Side-chain swaps in a minibinder

The target is a bacterial calcium/calmodulin-dependent protein kinase II association-domain-containing protein.

Target sequence: MNQGTPGTAGTTATTGATGSTQASRTESCKATSEQEISALFDRWNRSLQTGDPRKVAANYAERSILLPTVSNKPRVTVAEREDYFHHFLQDRPSGKIDFRTIEIGCNSAVDAGLYTFTFARTGAVVKARYTYTYRWDGTQWLITSHHSSAMPEKM

Starting binder sequence: GERLTADELDDAADFMNWLELMYEGFLRAIRRAGKSAEEELKERMPPKEFRYFMNFLRRNGLRAADLEDEEAFYEIVDRYRRFLRRELRRARR

Predicted starting complex, target first:
């Protein structure tokens, strides 16, 4: 490798062929914005509106973990995540991000913060803390882990 | 009464966690629909878990309607959680 030609970062559209300028890496990194990662919550949240646990579970990688707010059992299979969402969807939840930080790595991302759910069937409002981790699989971003926990204070 | 498997005991505990988190929604559903606490629980719980919880309440001199009082609700949920944890430990050894 020519040591006198540092990578030409900043022209990703024309430098797709120069992804190898980081010779110490074994994988190429998908160029990704915070807007792309923030949209993944919107995709997940819209899937809730379908009422279909399979469509919600489709946001998750096949090998992934869901740690739900109300369950002691980690959900590590497709079937276990679908089972959780079958119950979660009964009250027709809709989420809104209250606070967010995003960190983007090579083909990976973290979105962590606070969200609020409203439940149309009951009128309930629940605030929780969240972390989503994502990985780019070559065609789409999928959730690799999702942790949701209740706020520590009771009303 | 029926006996629950370890997985069913875990599910019952999950329901109590959900009920505590969603307590105001539970009360609102009862008032909005004019239904009893027992009817709302029956609608949300698998039949076997519902019967298991109702048997617990009966053996302790309690009724589902007692859940509508907030102080009693938290006491009942805590007692049932402790009962479920004991049952789960016995089911696993």
């Amino acid at each position: 490798m020519n040591q006198g030609t540092p990578g030409t970062a900043g022209t990703t559209a024309t430098t797709g062929a120069t992804g190898s300028t980081q010779a110490s890496r074994t994988e190429s990194c998908k160029a990704t914005s915070e807007q792309e990662i923030s949209a993944l919550f919107d995709r997940w949240n819209r899937s809730l509106q379908t009422g279909d646990p399979r469509k919600v579970a489709a946001n998750y990688a096949e090998r992934s973990i869901l740690l739900p707010t109300v369950s002691n059992k980690p959900r590590v299979t497709v079937a276990e995540r679908e089972d959780y969402f079958h119950h979660f969807l009964q009250d027709r939840p809709s989420g809104k991000i209250d606070f967010r930080t995003i960190e983007i790595g090579c083909n990976s991302a973290v979105d962590a913060g606070l969200y609020t759910f409203t439940f149309a069937r009951t009128g309930a409002v629940v605030k929780a803390r969240y972390t989503y981790t994502y990985r780019w699989d070559g065609t789409q971003w999928l959730i690799t882990s999702h942790h949701s926990s209740a706020m520590p204070e009771k009303m | 009464g029926e006996r629950l498997t370890a997985d069913e005991l875990d599910d019952a505990a999950d329901f109590m966690n959900w009920l505590e988190l969603m307590y105001e929604g539970f009360l609102r559903a009862i008032r909005r629909a004019g239904k009893s606490a027992e009817e709302e629980l029956k609608e949300r719980m698998p039949p076997k878990e519902f019967r298991y919880f109702m048997n617990f309440l009966r053996r302790n001199g309690l009724r589902a309607a007692d859940l509508e009082d907030e102080e009693a609700f938290y006491e009942i949920v805590d007692r049932y959680r402790r009962f479920l944890r004991r049952e789960l430990r016995r089911a696993r050894r």

All structures and outcomes here are computed rather than measured, with effects on binding predicted from modelled interfaces.

1. Problem: Binder Arg32 grazes target residues Ala120 to Gly123, and binder Glu40 forms a salt bridge with target Arg121. What does R32Y/E40K do? Solution: Predicted affinity falls sharply, so the starting binder remains the working design. No reliable pose emerges, but Lys40 may turn attraction to Arg121 into repulsion.

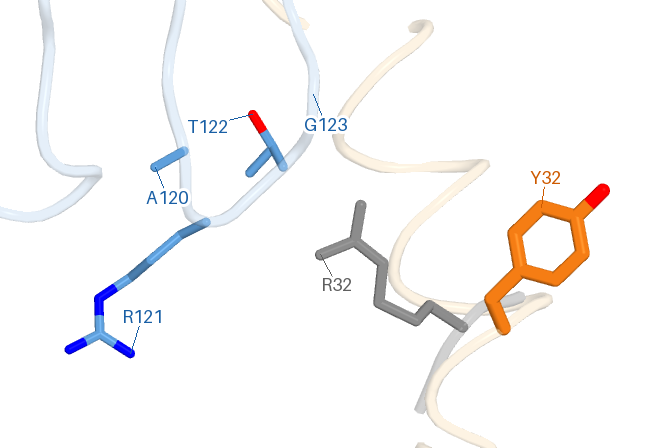
R32Y, with the old side chain gray, the new one orange and target residues Ala120 to Gly123 blue. These views use one predicted model apiece and draw its polar contacts as dashes; the description keeps to bonds found in a majority of the models.

2. Problem: In the binder's first helix, Met22 rests against target Phe119 and Ala124, while Gly25 skims target Thr122 and Ala124. How does M22W/G25S fare? Solution: The calculation strongly disfavors it, and neither swap is kept. The binder's placement is uncertain, though either larger residue could crowd this patch.

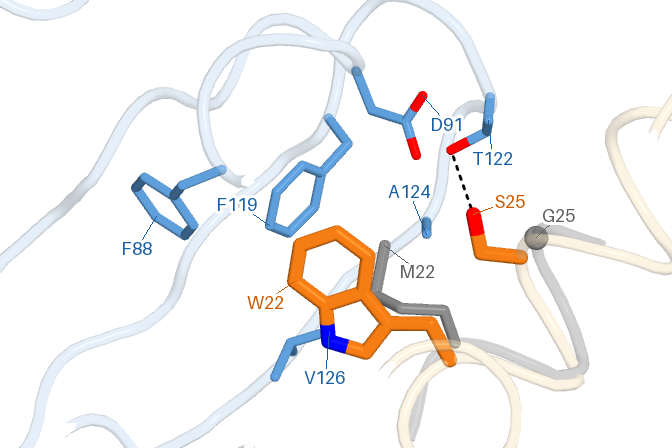
M22W/G25S near target Phe119, Thr122 and Ala124.

3. Problem: Binder Asp10 brushes target Lys73, and binder Asn17 lies against target Val70, hydrogen-bonding to its backbone. What follows from D10E/N17D? Solution: Predicted affinity falls steeply, and the design is dropped without a dependable pose. Aspartate lacks asparagine's hydrogen-bond donor, which the backbone contact may require.

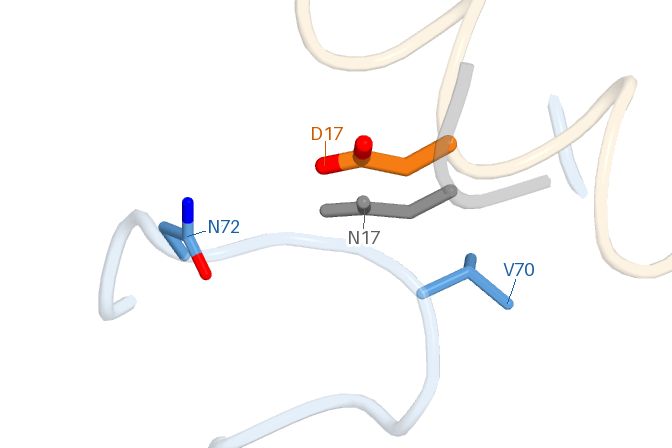
N17D beside target Val70 and Asn72.

4. Problem: Binder Asp11 has no regular partner, whereas binder Leu21 nestles against target Val70 and Val126. What is the effect of D11L/L21V? Solution: It is heavily disfavored by the calculation and set aside. Its contacts are unresolved, but the shorter valine may fail to reach across this hydrophobic patch.

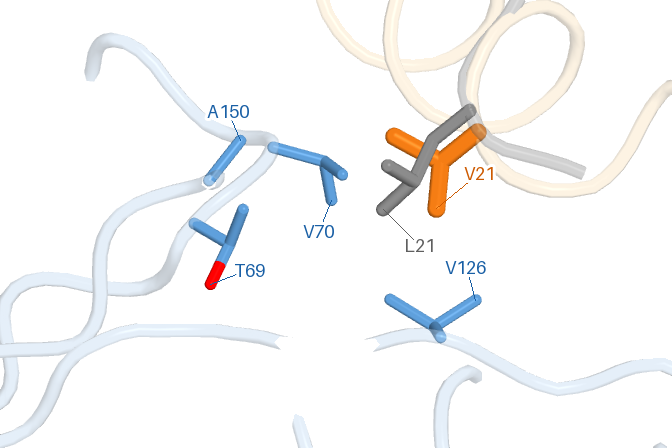
L21V laid onto the earlier pose, near target Val70 and Val126.

5. Problem: Binder Asp14 touches and hydrogen-bonds to target Ser71 and pairs with target Arg75; binder Leu21 meets the target's valines. How does D14E/L21R compare? Solution: Predicted affinity falls far below that of the working design, which stays. No trustworthy pose results; glutamate may overshoot its partners, and arginine would put charge on a nonpolar surface.

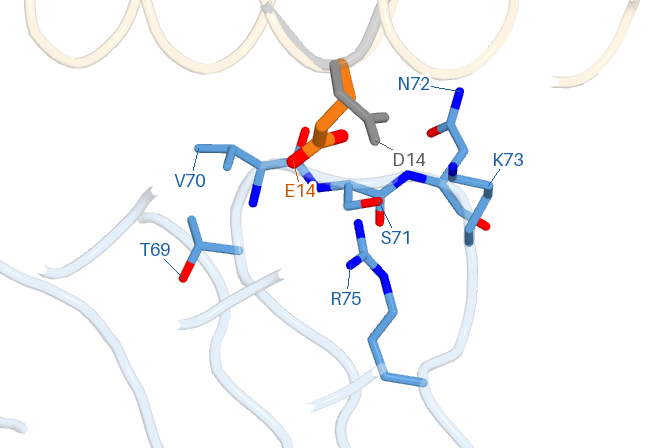
D14E laid onto the earlier pose, near target Ser71 and Arg75.

6. Problem: Binder Gly25 lightly contacts target Thr122 and Ala124, and Glu40, in the binder's second helix, pairs with target Arg121. What happens with G25F/E40Q? Solution: Predicted affinity falls, and both swaps are discarded. The geometry is uncertain, but phenylalanine adds considerable bulk, and neutral glutamine cannot form a salt bridge.

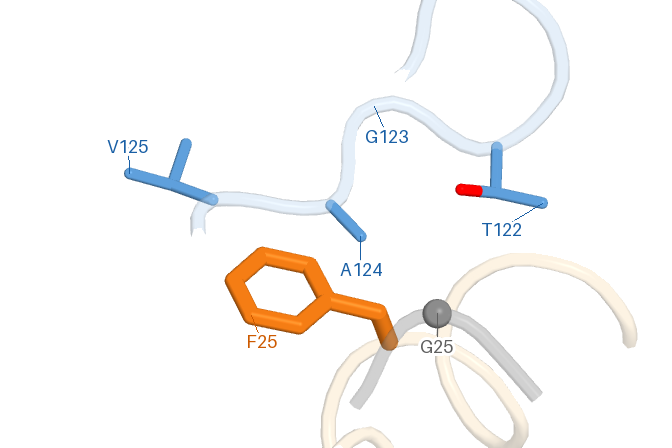
G25F beside target Thr122 to Val125.

7. Problem: Binder Asp14 engages target Ser71 and Arg75, while binder Glu20 makes no lasting contact. What does D14S/E20A bring? Solution: The calculation disfavors it by a wide margin, leaving the working design unchanged. The binder cannot be placed reliably, perhaps because serine, though able to hydrogen-bond, offers Arg75 no charge.

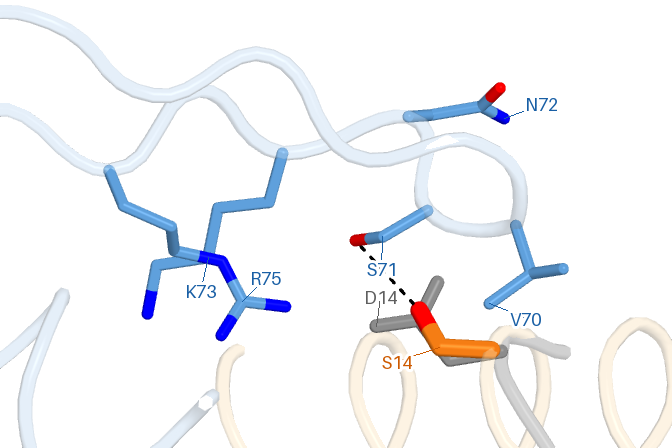
D14S near target Ser71 and Arg75.

8. Problem: Binder Leu21 leans on target Val70 and Val126, and binder Glu40 reaches target Arg121. What if L21A/E40D shortens both? Solution: Predicted affinity falls greatly, and neither swap carries forward. With the pose unsettled, lost hydrophobic packing and a stretched salt bridge are only plausible explanations.

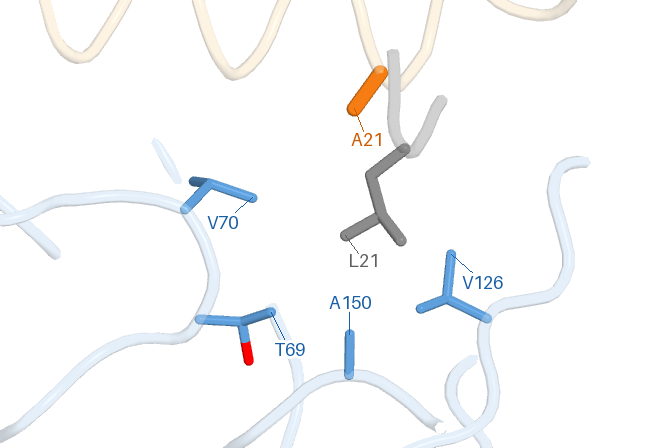
L21A near target Val70 and Val126.

9. Problem: Binder Leu21 covers those same valines, and binder Gly25 borders target Thr122 and Ala124. Where does L21H/G25A lead? Solution: This design is disfavored by the calculation and left behind. Its interface is undetermined, though polar histidine may suit the valines less well than leucine does.

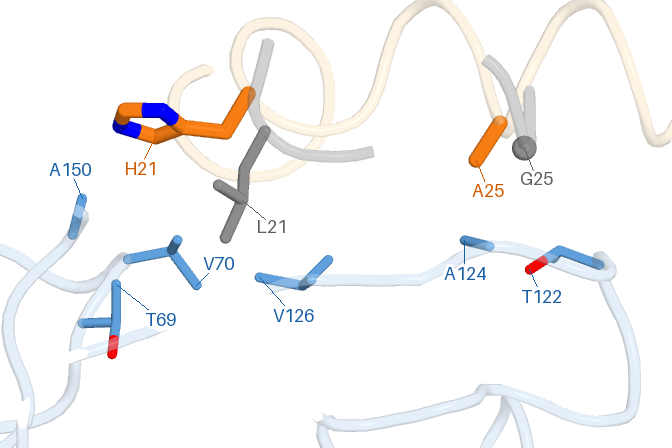
L21H/G25A near target Val70, Thr122, Ala124 and Val126.

10. Problem: Binder Asn17 bonds to the backbone of target Val70, and binder Met22 contacts target Phe119 and Ala124. How does N17D/M22W perform? Solution: Predicted affinity falls sharply, no credible pose appears, and the working design stands. A missing donor or an oversized ring could be responsible, but neither swap has been tested alone.

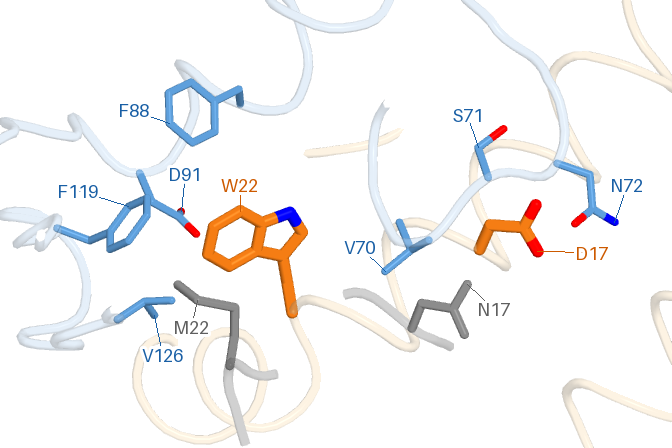
N17D/M22W near target Val70, Asn72 and Phe119.

11. Problem: Binder Asp14 bonds with target Ser71 and Arg75, while binder Arg32 skims the target around Thr122. What comes of D14L/R32S? Solution: Strongly disfavored by the calculation, it is dropped. New contacts cannot be assigned, but leucine's side chain offers neither charge nor hydrogen bonds, probably a poor match for the polar Ser71 loop.

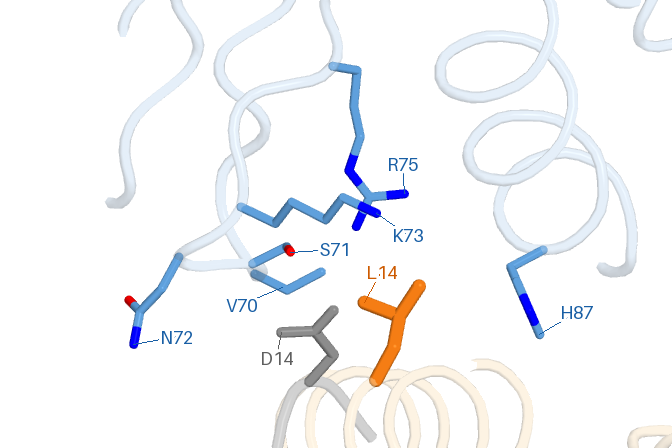
D14L near target Ser71, Asn72 and Arg75.

12. Problem: Binder Arg28 hydrogen-bonds to the target backbone at Thr122 and Gly123, and binder Asp14 holds target Ser71 and Arg75. What does D14Y/R28Q do? Solution: Predicted affinity falls a long way, so the starting binder stays. The pose is doubtful; bulky, neutral tyrosine would forfeit the salt bridge, and glutamine may not reach the backbone.

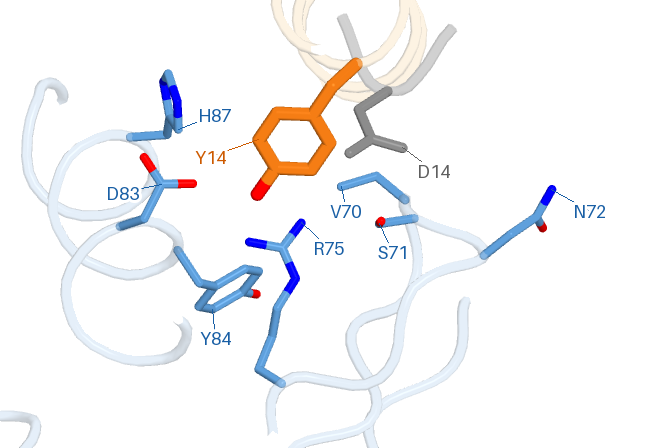
D14Y near target Ser71, Arg75 and Asp83.

13. Problem: Binder Ala29 has no consistent contact, and binder Arg44 forms a salt bridge with target Asp91 near the like-charged target Arg121. How does A29Y/R44K fare? Solution: Predicted affinity rises greatly, making this the working design. Tyr29 lies against target Thr122, while Lys44 keeps the salt bridge and remains near Arg121. Binder Met22 gains contact with target Val126, although binder Arg28 loses its hydrogen bonds to the target backbone. Added packing may outweigh that loss, but the swaps' contributions cannot be separated.

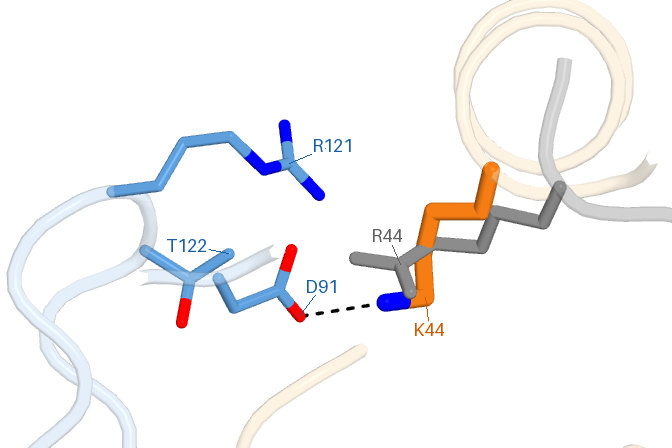
R44K near target Asp91 and Arg121.

14. Problem: Binder Asp10 grazes target Lys73, and binder Tyr29 rests on target Thr122. What follows from D10E/Y29A? Solution: The calculation strongly disfavors it, so Asp10 and Tyr29 stay. Glu10 gains a salt bridge to Lys73, but Ala29 only brushes target Arg121 and Thr122. Binder Arg28 regains its bond to the backbone of target Gly123, while binder Arg32 loses one to that of Thr122. This suggests the tyrosine's packing matters, though D10E may share the blame.

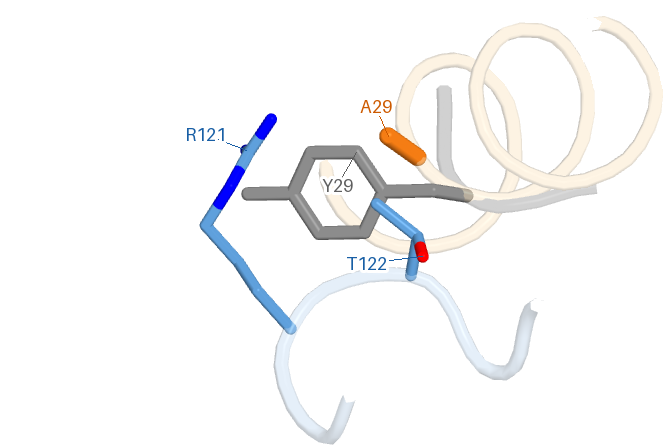
Y29A near target Arg121 and Thr122, with the old binder laid onto the new pose.

15. Problem: Binder Leu21 now sits against target Val126, and Glu75, in the binder's fifth helix, has no regular partner. What is the effect of L21W/E75D? Solution: Predicted affinity rises, and both swaps join the working design. Trp21 spreads across target Thr69, Val70 and Val126 and hydrogen-bonds to the backbone of target Lys127. Binder Asp14 and Asn17 also gain hydrogen bonds to target Asn72. Asp75 makes no lasting contact, so tryptophan's broad ring and NH donor are the likelier explanation, although untested alone.

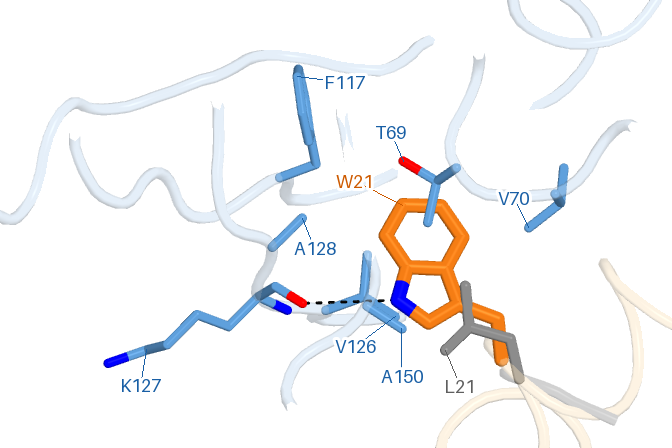
L21W near target Thr69, Val70, Val126 and Lys127.

16. Problem: Binder Glu24 just reaches target Met155, and binder Glu40 pairs with target Arg121. What happens with E24D/E40D? Solution: Predicted affinity falls steeply, and both glutamates are retained. Asp40 preserves the salt bridge, while Asp24 has no consistent contact. Elsewhere, binder Asp10 loses its packing against target Lys73, and binder Asp14 and Asn17 lose their bonds to target Asn72. The local contacts do not explain so large a fall; the first helix may have shifted.

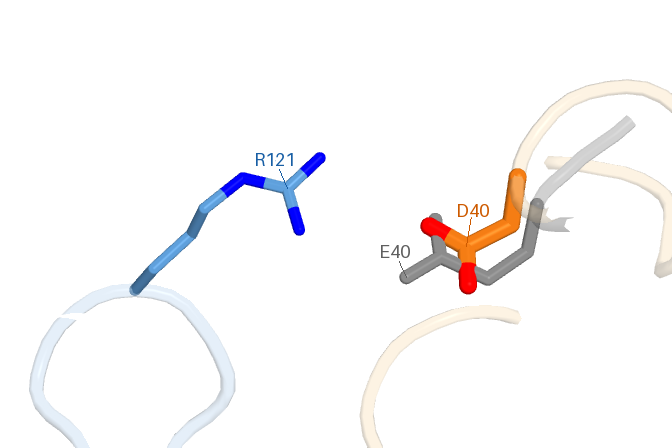
E40D beside target Arg121.

17. Problem: Binder Ala13 brushes target Asn72, while binder Asp14 bonds with target Ser71, Arg75 and the Asn72 backbone. How does A13K/D14K compare? Solution: It is heavily disfavored by the calculation and discarded. No reliable arrangement emerges, possibly because the lysines repel target Lys73 and Arg75.

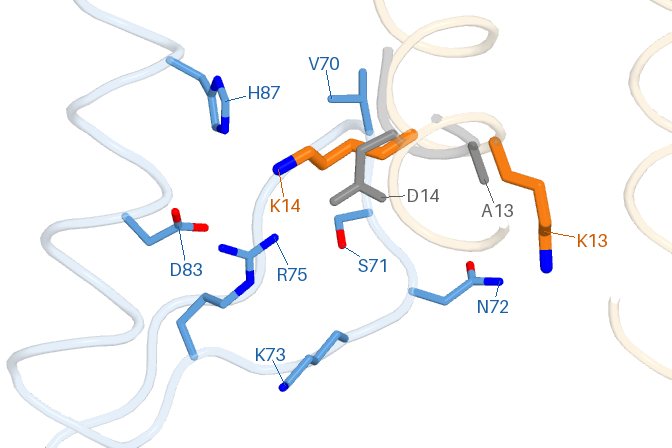
A13K/D14K near target Asn72, Lys73 and Arg75.

The best overall is design 15, which carries L21W/A29Y/R44K/E75D and has far higher predicted affinity than the starting binder.

Final binder sequence: GERLTADELDDAADFMNWLEWMYEGFLRYIRRAGKSAEEELKEKMPPKEFRYFMNFLRRNGLRAADLEDEEAFYDIVDRYRRFLRRELRRARR

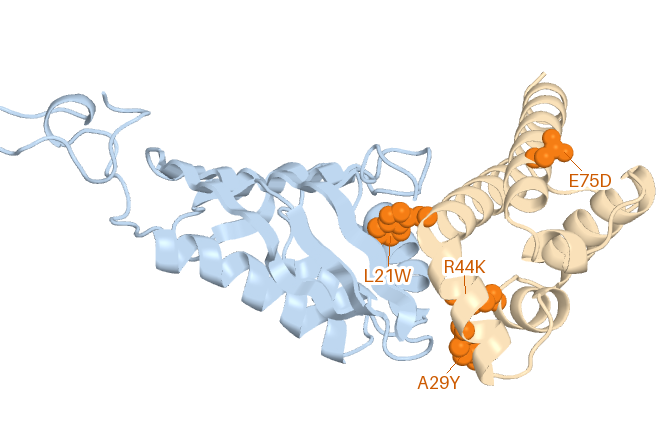
The final complex, with the target pale blue, the binder pale orange and the L21W/A29Y/R44K/E75D side chains as orange spheres.

The predictions favor a binder whose first helix lays hydrophobic side chains across the target: Trp18 on Val70, Trp21 on Thr69, Val70 and Val126, and Met22 on Phe119 and Val126. Further along, binder Tyr29 covers target Thr122 and hydrogen-bonds to target Arg121. The target loop from Val70 to Arg75 appears to want short polar partners, namely an acidic Asp14 and a neutral, hydrogen-bonding Asn17. On the binder's second helix, Glu40 and Lys44 supply charges opposite to target Arg121 and Asp91.

Because all swaps come in pairs, advice on single positions is inferred. The calculation disfavors designs that replace binder Asp14, make position 17 acidic, put a small, polar or charged residue at 21, or enlarge 22 or 25. It also disfavors those that trim Tyr29 to alanine, or that shorten, neutralize or reverse the charge of Glu40.